# Reading a nanobody interface with a PadR regulator

The target is a transcription regulator PadR N-terminal domain-containing protein from Sphaerisporangium.

Target sequence: MPGTYFLDHHDREVLAVLERGPLYGYLIMEALRLRAGEELDLPTGGLYPILRRLERLGYVRSAWVALDGRHRRTYELTEMGRQAHVR

Starting nanobody, numbered sequentially along the chain: QVQLQESGGGLVQPGGSLRLSCTASESPSHVFVMGWYRQISGKERELVARIIIGSGRTDYSDSVKGRFTITRDNTKNTVYLQMNSLKRGDTAVYYCNARAISSISSANIWGQGTQVTVSS

Backbone model:
């Protein structure tokens, strides 16, 4: 299993957004905006480098899912991600 | 779809207090923000207070800071607005608002509104 890694504020916000279930990228962004209000400040490259890193580290996983007549890359917490979000 | 049930409005004298409550129905959508807006007669609807679900972070309009407090019942989908030191200028229809996200869409959901009247 992957070891524990330091999670920064943006990592923790993405994990928090996924707590209630899987979302695809556009909806993750909408959720981040709702949580931050008008002061959302993502690092260079935006959301997807964060998702790539979290997936590589084992905190999230992705799958292509048919939603509303389209296939979308949907992200969800792994058990490790769920535990990291709580703490 | 999330539905909101509001209560707690009414008539109160200046300096008095009221507590509003709003309960969000259980839903496949996940509520990320709940709060209160108000519409003073002749003006546009304005934010009063909101709370971020999860973190508990709150935001208030300047006109109510120090007098109003938004809180959440962690065991229910319910938020409360404690309104102290009420002024005539607080007279308005107060609307509960929820921002929710499902697996396919986001939604901005409004309650029916409850009248708060501050008058002597």
């Amino acid at each position: 299993m992957p070891g524990t890694y330091f999670l920064d504020h943006h990592d923790r916000e993405v994990l928090a957004v996924l707590e209630r279930g899987p979302l695809y990228g556009y909806l993750i962004m909408e959720a981040l905006r709702l949580r931050a209000g008008e002061e959302l400040d993502l690092p260079t490259g935006g959301l997807y480098p964060i998702l790539r890193r979290l997936e590589r580290l084992g905190y999230v996983r992705s799958a292509w899912v048919a939603l509303d007549g389209r296939h979308r890359r949907t992200y969800e917490l792994t058990e490790m991600g769920r535990q990291a979000h709580v703490r | 779809q999330v539905q909101l049930q509001e209560s707690g409005g009414g008539l109160v004298q200046p300096g008095g207090s009221l507590r509003l409550s709003c309960t969000a129905s259980e839903s496949p959508s996940h509520v990320f923000v709940m709060g209160w807006y108000r519409q003073i007669s002749g003006k546009e609807r304005e934010l009063v207070a909101r709370i971020i679900i999860g973190s508990g972070r709150t935001d208030y309009s300047d006109s109510v800071k120090g007098r109003f407090t938004i809180t959440r019942d962690n065991t229910k989908n319910t938020v409360y607005l404690q309104m102290n030191s009420l002024k005539r200028g607080d007279t308005a229809v107060y609307y509960c608002n929820a921002r929710a996200i499902s697996s396919i869409s986001s939604a901005n959901i409004w309650g029916q509104g409850t009248q708060v009247t501050v008058s002597s």

All structures and binding effects here are computed estimates that still await experimental testing.

## Around target Leu34 and Arg35

Round 1. Is binding preserved when the nanobody carries Arg99Trp?

Prediction: No, it is greatly reduced from the starting design. Arg99, in the binder's CDR3 loop, rests against Leu34 on a target helix. With tryptophan, no reliable binding pose emerges, perhaps because a rigid double ring cannot fit where a flexible chain lies.

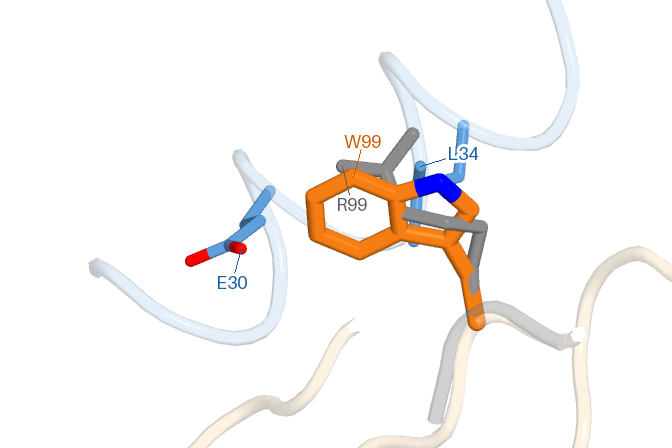
Arg99Trp near target Glu30 and Leu34, with the old side chain gray, the new one orange and target residues blue. Here and below, any dashes link polar atoms that lie close in one sampled model; a bond that most other predictions lack is treated as absent in the text.

Round 2. Is Phe32Thr, in CDR1, harmful or helpful?

Prediction: Very harmful, apparently. The phenylalanine ring lies against target Ala31, Leu34 and Arg35, while the threonine variant has no dependable pose. A short, branched side chain may be unable to reach this surface.

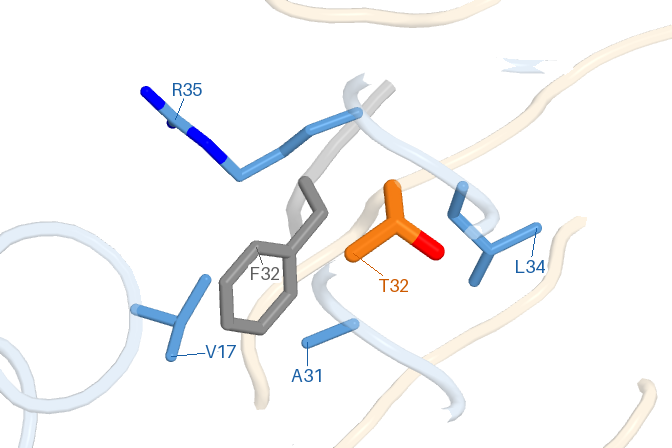
Phe32Thr beside target Ala31, Leu34 and Arg35.

Round 3. Is it true that His30Ile, Ile52Gly and Ile101Val together would leave binding unaffected?

Prediction: No, binding would drop. Position 30 in CDR1 still meets target Arg20, but glycine at 52 in CDR2 gives up the contact with target Arg35. In CDR3, Ile101 touches target Leu27, Glu30, Ala31 and Leu34, whereas the shorter valine meets Leu23 and Leu27. Lost packing is a plausible cause, though no single mutation can be blamed.

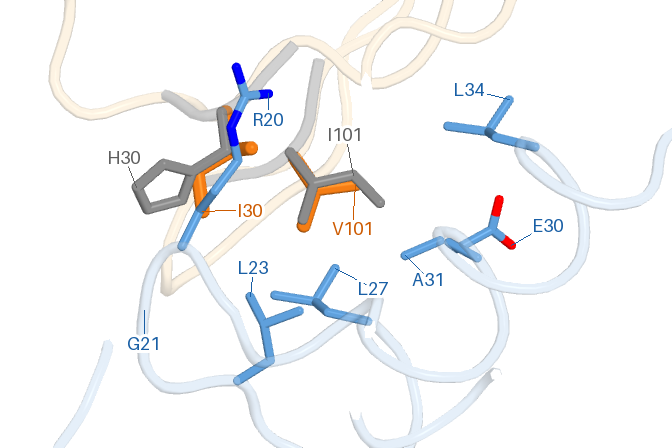
Ile101Val and His30Ile, with target Arg20, Leu23, Leu27 and Leu34.

Round 4. How does binding shift, if at all, with Ile52Thr, Ser55Gly and Ile101Phe?

Prediction: It shifts downward. Ser55 has no consistent target contact to lose, but the two isoleucines supply nonpolar packing. The variant cannot be placed with confidence, so added polarity at 52 and added bulk at 101 are only suspects.

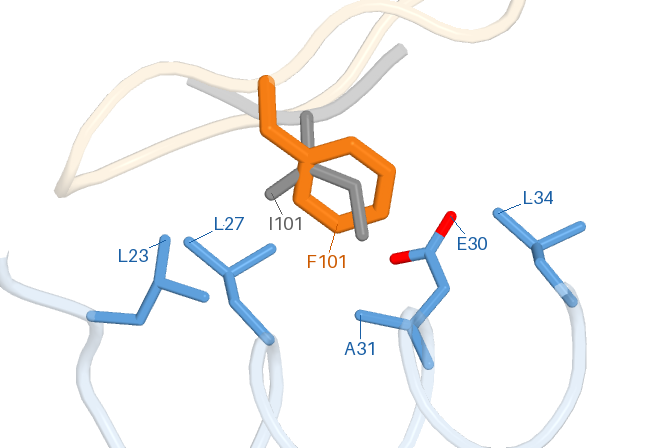
Ile101Phe among target Leu23, Leu27, Glu30, Ala31 and Leu34.

Round 5. If Phe32Glu were made, would binding suffer?

Prediction: No, binding would improve. Glutamate keeps the contact with target Leu34, though not those with Ala31 and Arg35, and binder Arg50 gains a hydrogen bond to the backbone of target Gly37. Glutamate reaches farther than threonine, and its charge may suit the nearby target Arg35, although no salt bridge appears in this model. The Glu32 variant becomes the best design so far.

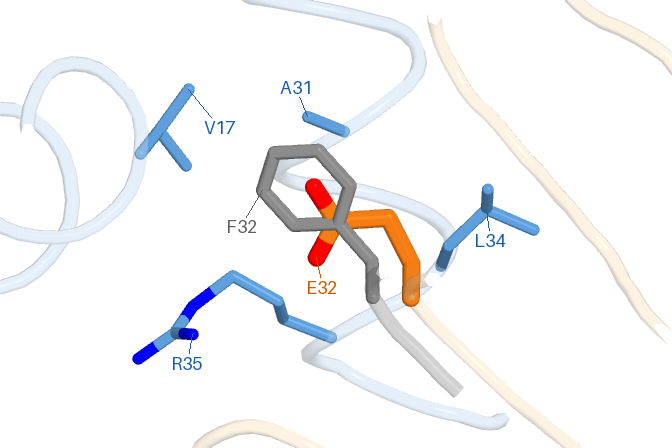
Phe32Glu beside target Ala31, Leu34 and Arg35.

## CDR3 near target Tyr24 and Leu67

Round 6. Is binding preserved, improved or reduced following Ser102Met, Ile104Trp and Ser105Gly?

Prediction: Reduced, compared with the Glu32 design. Ile104 hydrogen-bonds through the backbone to target Tyr24 and leans on Leu67, in a target strand. Tryptophan loses both interactions and only grazes target Tyr24 and Leu27. Positions 102 and 105 stay marginal, so the bulky ring is the likeliest cause.

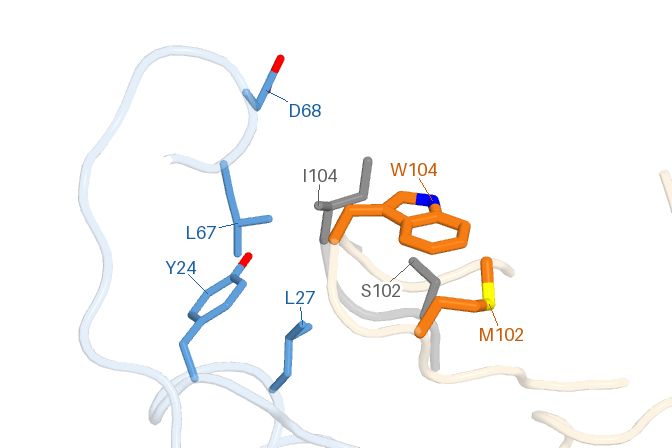
Ile104Trp and Ser102Met, with target Tyr24, Leu27, Leu67 and Asp68.

Round 7. Is binding preserved in the variant with Ile104Met, Ser105Met and Ser106Tyr?

Prediction: No, it is sharply reduced. Both serines skim target Leu27, and Ser106 also skims Glu30. Enlarging them while replacing Ile104 leaves no credible pose. The loop may be crowded, but the individual effects cannot be separated.

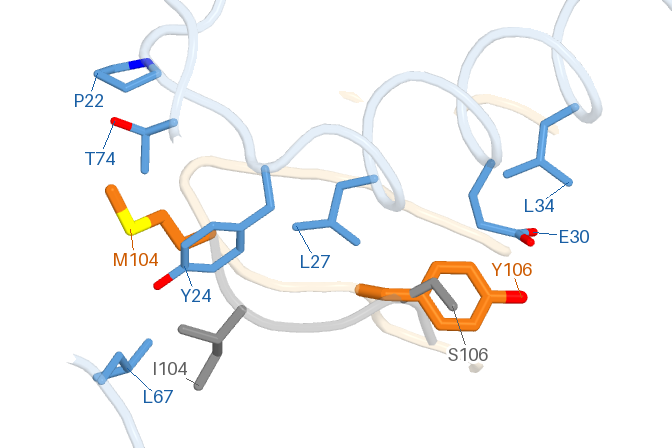
Ile104Met and Ser106Tyr, with target Tyr24, Leu27, Glu30 and Leu67.

## Target Arg20, Ala36 and the CDR3 margin

Round 8. Is His30Ile on its own harmful or helpful?

Prediction: Harmful, apparently. In the best design so far, His30 both touches target Arg20 and hydrogen-bonds to it. Isoleucine keeps the contact, but its hydrocarbon side chain cannot make the bond. Binder Arg50 also loses its bond to target Gly37, and either loss could contribute.

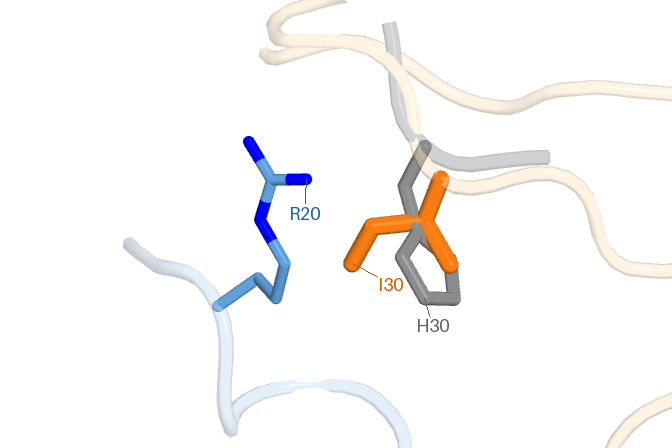
His30Ile next to target Arg20.

Round 9. Is it true that Arg57Phe, in CDR2, would leave binding unaffected?

Prediction: No, binding would fall steeply. Arg57 hydrogen-bonds to the backbone of target Ala36, at the end of the helix. Phenylalanine has no side-chain donor, and its variant finds no convincing pose, suggesting that this polar link helps position the binder.

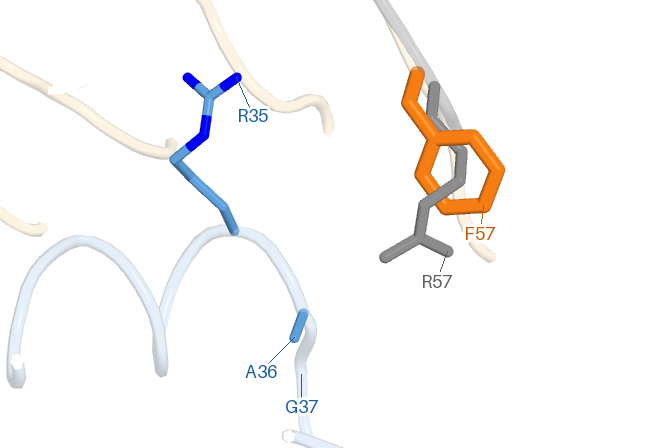
Arg57Phe near target Arg35, Ala36 and Gly37.

Round 10. How does binding shift, if at all, with Ser102Gly?

Prediction: It hardly shifts. Serine and glycine both just brush target Leu23 and Leu27, so the hydroxyl seems dispensable. Binder Ile104 gains packing against target Tyr24 and a backbone hydrogen bond to Tyr26, but these bring no clear benefit, and Ser102 stays.

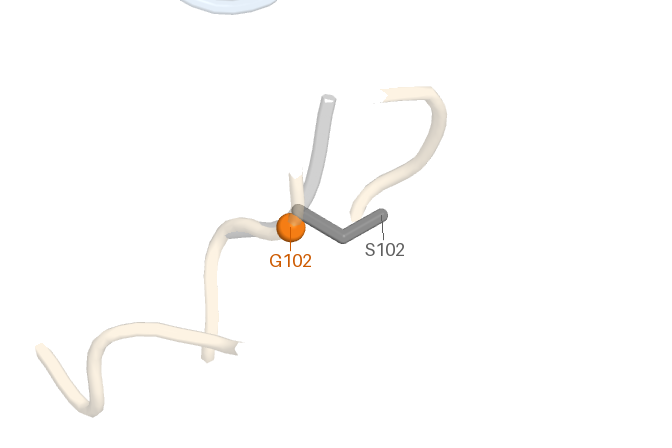
Ser102Gly, with no target residue close enough to be drawn.

Round 11. If Val33Tyr, Ile104Phe and Ser105Leu were made, would binding suffer?

Prediction: Yes, binding would suffer badly. Val33 in CDR1 sits against target Leu34, Ile104 engages target Tyr24 and Leu67, and Ser105 lies at the margin. All the replacements are larger, and no trustworthy pose results. Overfilling the interface is a reasonable but unproven explanation.

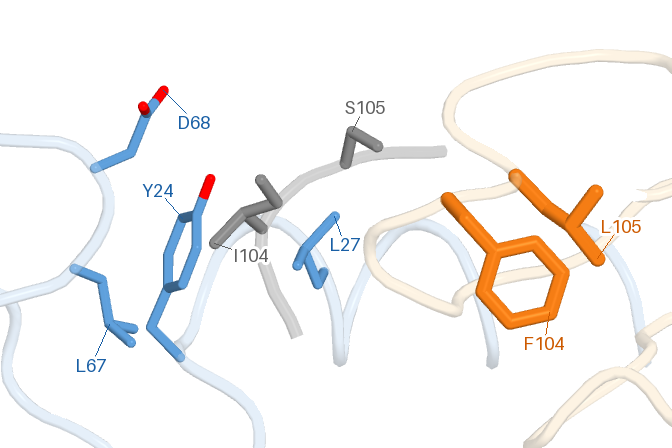
Ile104Phe and Ser105Leu laid onto the earlier design's pose, near target Tyr24, Leu27 and Leu67.

Round 12. Is binding preserved, improved or reduced following His30Tyr, Ser102Arg and Ser105Gly?

Prediction: Greatly reduced. His30 bonds to target Arg20, while the two serines have only glancing contacts. The variant's pose is too uncertain to read. Tyrosine may be too long for the histidine's place, or arginine may sit poorly beside target Leu23 and Leu27.

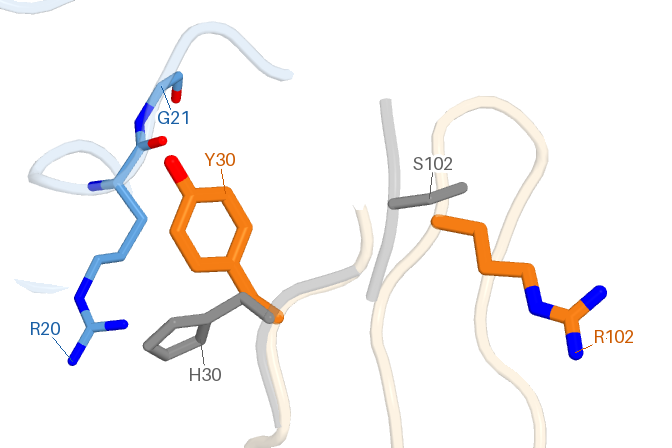
His30Tyr and Ser102Arg laid onto the earlier design's pose, with target Arg20 and Gly21.

Round 13. Is binding preserved in the His30Val variant?

Prediction: No, it is much reduced. Like isoleucine, valine touches target Arg20 without hydrogen-bonding to it, which again suggests that histidine's polar ring matters. The contacts do not explain why valine costs more than isoleucine.

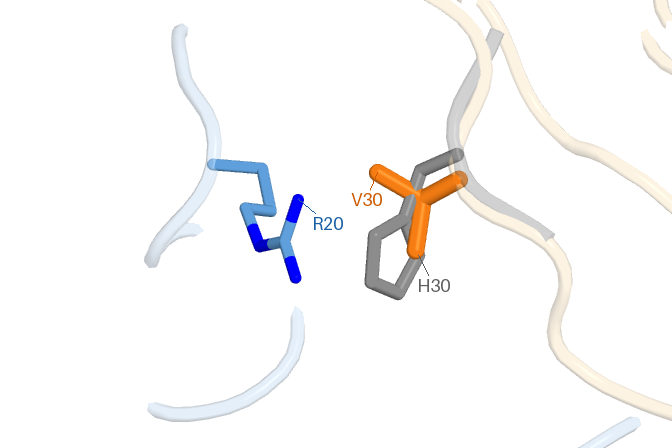
His30Val next to target Arg20.

## CDR2 and CDR3 along the target helix and loops

Round 14. Is Arg50Ser, in CDR2, harmful or helpful?

Prediction: Neither, apparently. Arg50 touches target Gly37 and hydrogen-bonds to its backbone, while serine makes no lasting contact. That bond therefore seems to contribute little, and probably explains neither the gain in round 5 nor the loss in round 8. Arg50 stays.

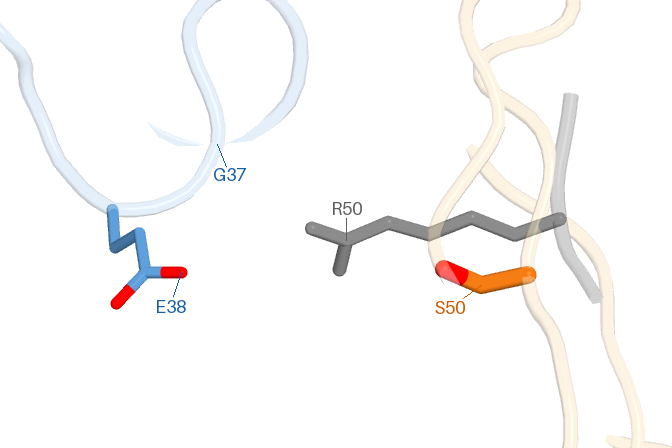
Arg50Ser near target Gly37 and Glu38.

Round 15. Is it true that Gly54Ala, Arg99Lys and Ser106Ala together would leave binding unaffected?

Prediction: No, binding would rise substantially. Ala54, like glycine, only grazes target Arg35. Lys99 keeps the contact with target Leu34 using a slimmer chain, and Ala106 settles against target Glu30, which serine merely skims. Binder Glu32 now forms a salt bridge with target Arg35. These modest changes may let the surfaces fit more closely, though none can take the credit alone. All three are carried forward in the new best design so far.

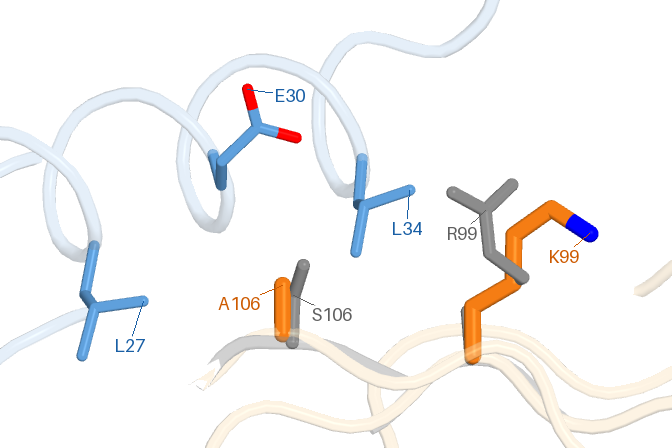
Arg99Lys and Ser106Ala beside target Leu27, Glu30 and Leu34.

Round 16. How does binding shift, if at all, with Arg50Ser, Ser102Arg and Ile104Leu?

Prediction: It shifts far downward from the round 15 design. Ile104 here contacts target Leu67 and Asp68 and keeps its backbone bond to Tyr24. Leucine loses these interactions and simply rests on Tyr24. Position 50 gives up only faint contacts, and 102 stays peripheral. Since Arg50Ser is neutral in round 14, suspicion falls on the altered branching at 104 or the new charge at 102.

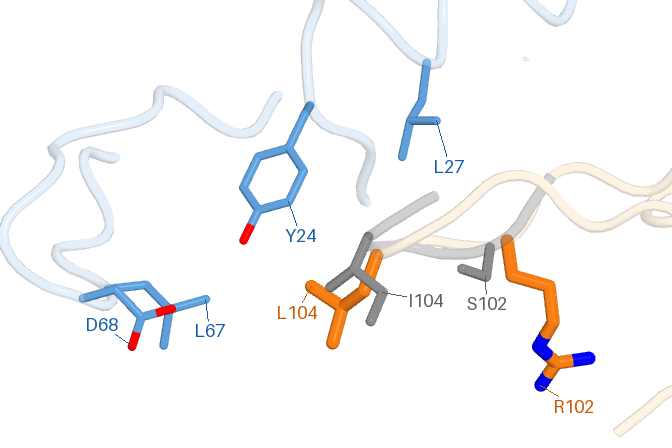
Ile104Leu and Ser102Arg, with target Tyr24, Leu27, Leu67 and Asp68.

Round 17. If Ile104Gly alone were made, would binding suffer?

Prediction: Yes, severely. Glycine loses the packing against target Leu67 and Asp68 and the backbone bond to Tyr24, leaving faint contacts with Tyr24, Tyr26 and Leu27. Glycine could still make a backbone bond, so isoleucine's side chain probably holds the loop where that bond can form.

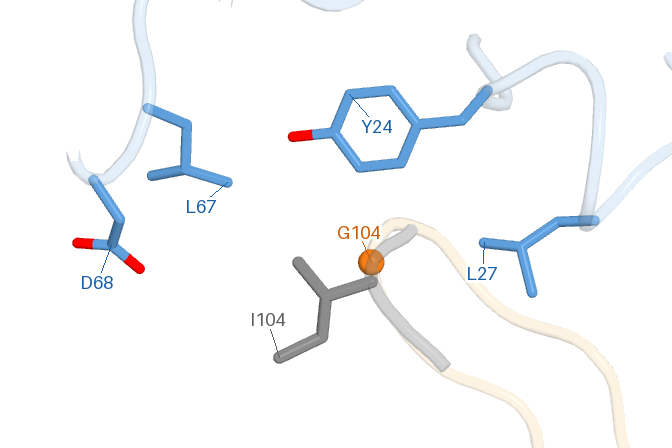
Ile104Gly near target Tyr24, Leu27, Leu67 and Asp68.

Round 18. Is binding preserved, improved or reduced following His30Ala, Ile52Val and Ser102Lys?

Prediction: Strongly reduced. Alanine scarcely reaches target Arg20, against which His30 rests. Val52 still meets target Arg35, and Lys102 remains marginal. The binder shifts, and Ile104 loses its bond to target Tyr24 and its contact with Asp68. Trimming position 30 would fit the earlier losses there, but is not isolated here.

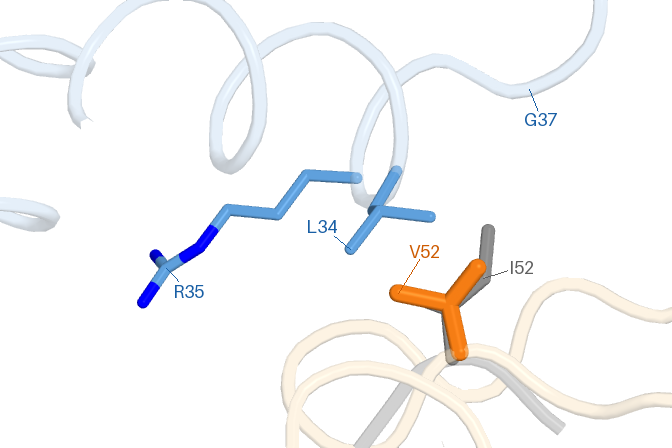
Ile52Val beside target Leu34, Arg35 and Gly37.

Round 19. Is binding preserved in the variant with Pro28Asp, Ile53Arg and Ala54Gly?

Prediction: No, it is greatly reduced. Positions 28 in CDR1 and 53 in CDR2 have no consistent target contact before or after, and 54 still grazes target Arg35. Local contacts do not explain the drop, but Ile104 loses its bond to target Tyr24, hinting at an indirect change in loop shape or placement.

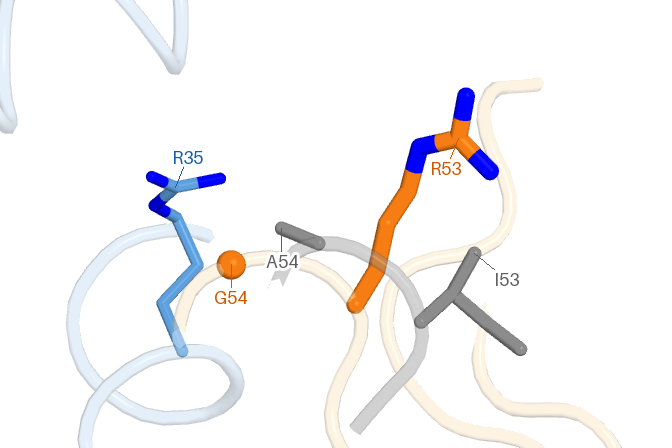
Ala54Gly and Ile53Arg near target Arg35.

## What this target wants from a binder

The best design overall comes from round 15 and carries Phe32Glu, Gly54Ala, Arg99Lys and Ser106Ala. It is predicted to bind far better than the starting nanobody, with moderate confidence in the modelled interface.

Final sequence: QVQLQESGGGLVQPGGSLRLSCTASESPSHVEVMGWYRQISGKERELVARIIIASGRTDYSDSVKGRFTITRDNTKNTVYLQMNSLKRGDTAVYYCNAKAISSISAANIWGQGTQVTVSS

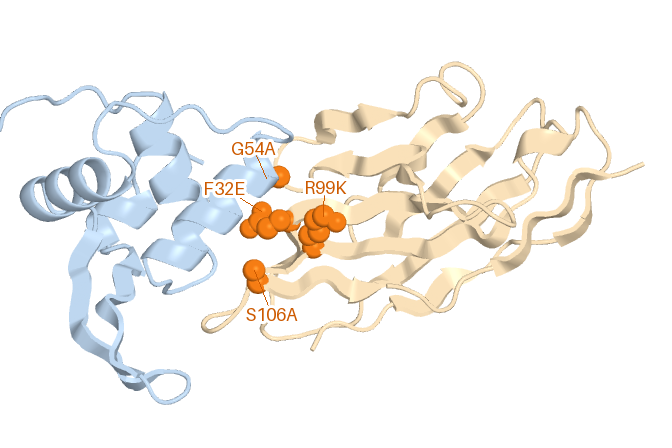
The final complex, with the target pale blue, the binder pale orange and side chains that differ from the start shown as orange spheres.

The predictions favor close packing around target Leu34, supplied by binder Val33, Ile101 and a long, flexible side chain at 99, lysine in the best design. They favor glutamate at binder position 32 to pair with target Arg35, with Ile52 alongside. Small alanines at 54 and 106 belong to the best combination, though their separate value is unknown.

Around that center, the models favor histidine at 30 against target Arg20, arginine at 57 to bond with the target Ala36 backbone, and isoleucine at 104 to meet target Leu67 and Asp68 while its backbone bonds to Tyr24. The Arg50 and Ser102 side chains each appear dispensable.

The predictions argue against tryptophan at 99, threonine at 32, phenylalanine at 57, aliphatic replacements at 30 and glycine at 104. Combinations that replace Ile104 or Ile101, or enlarge the CDR3 serines, also fare poorly, and even residues with little target contact may not be safe to change.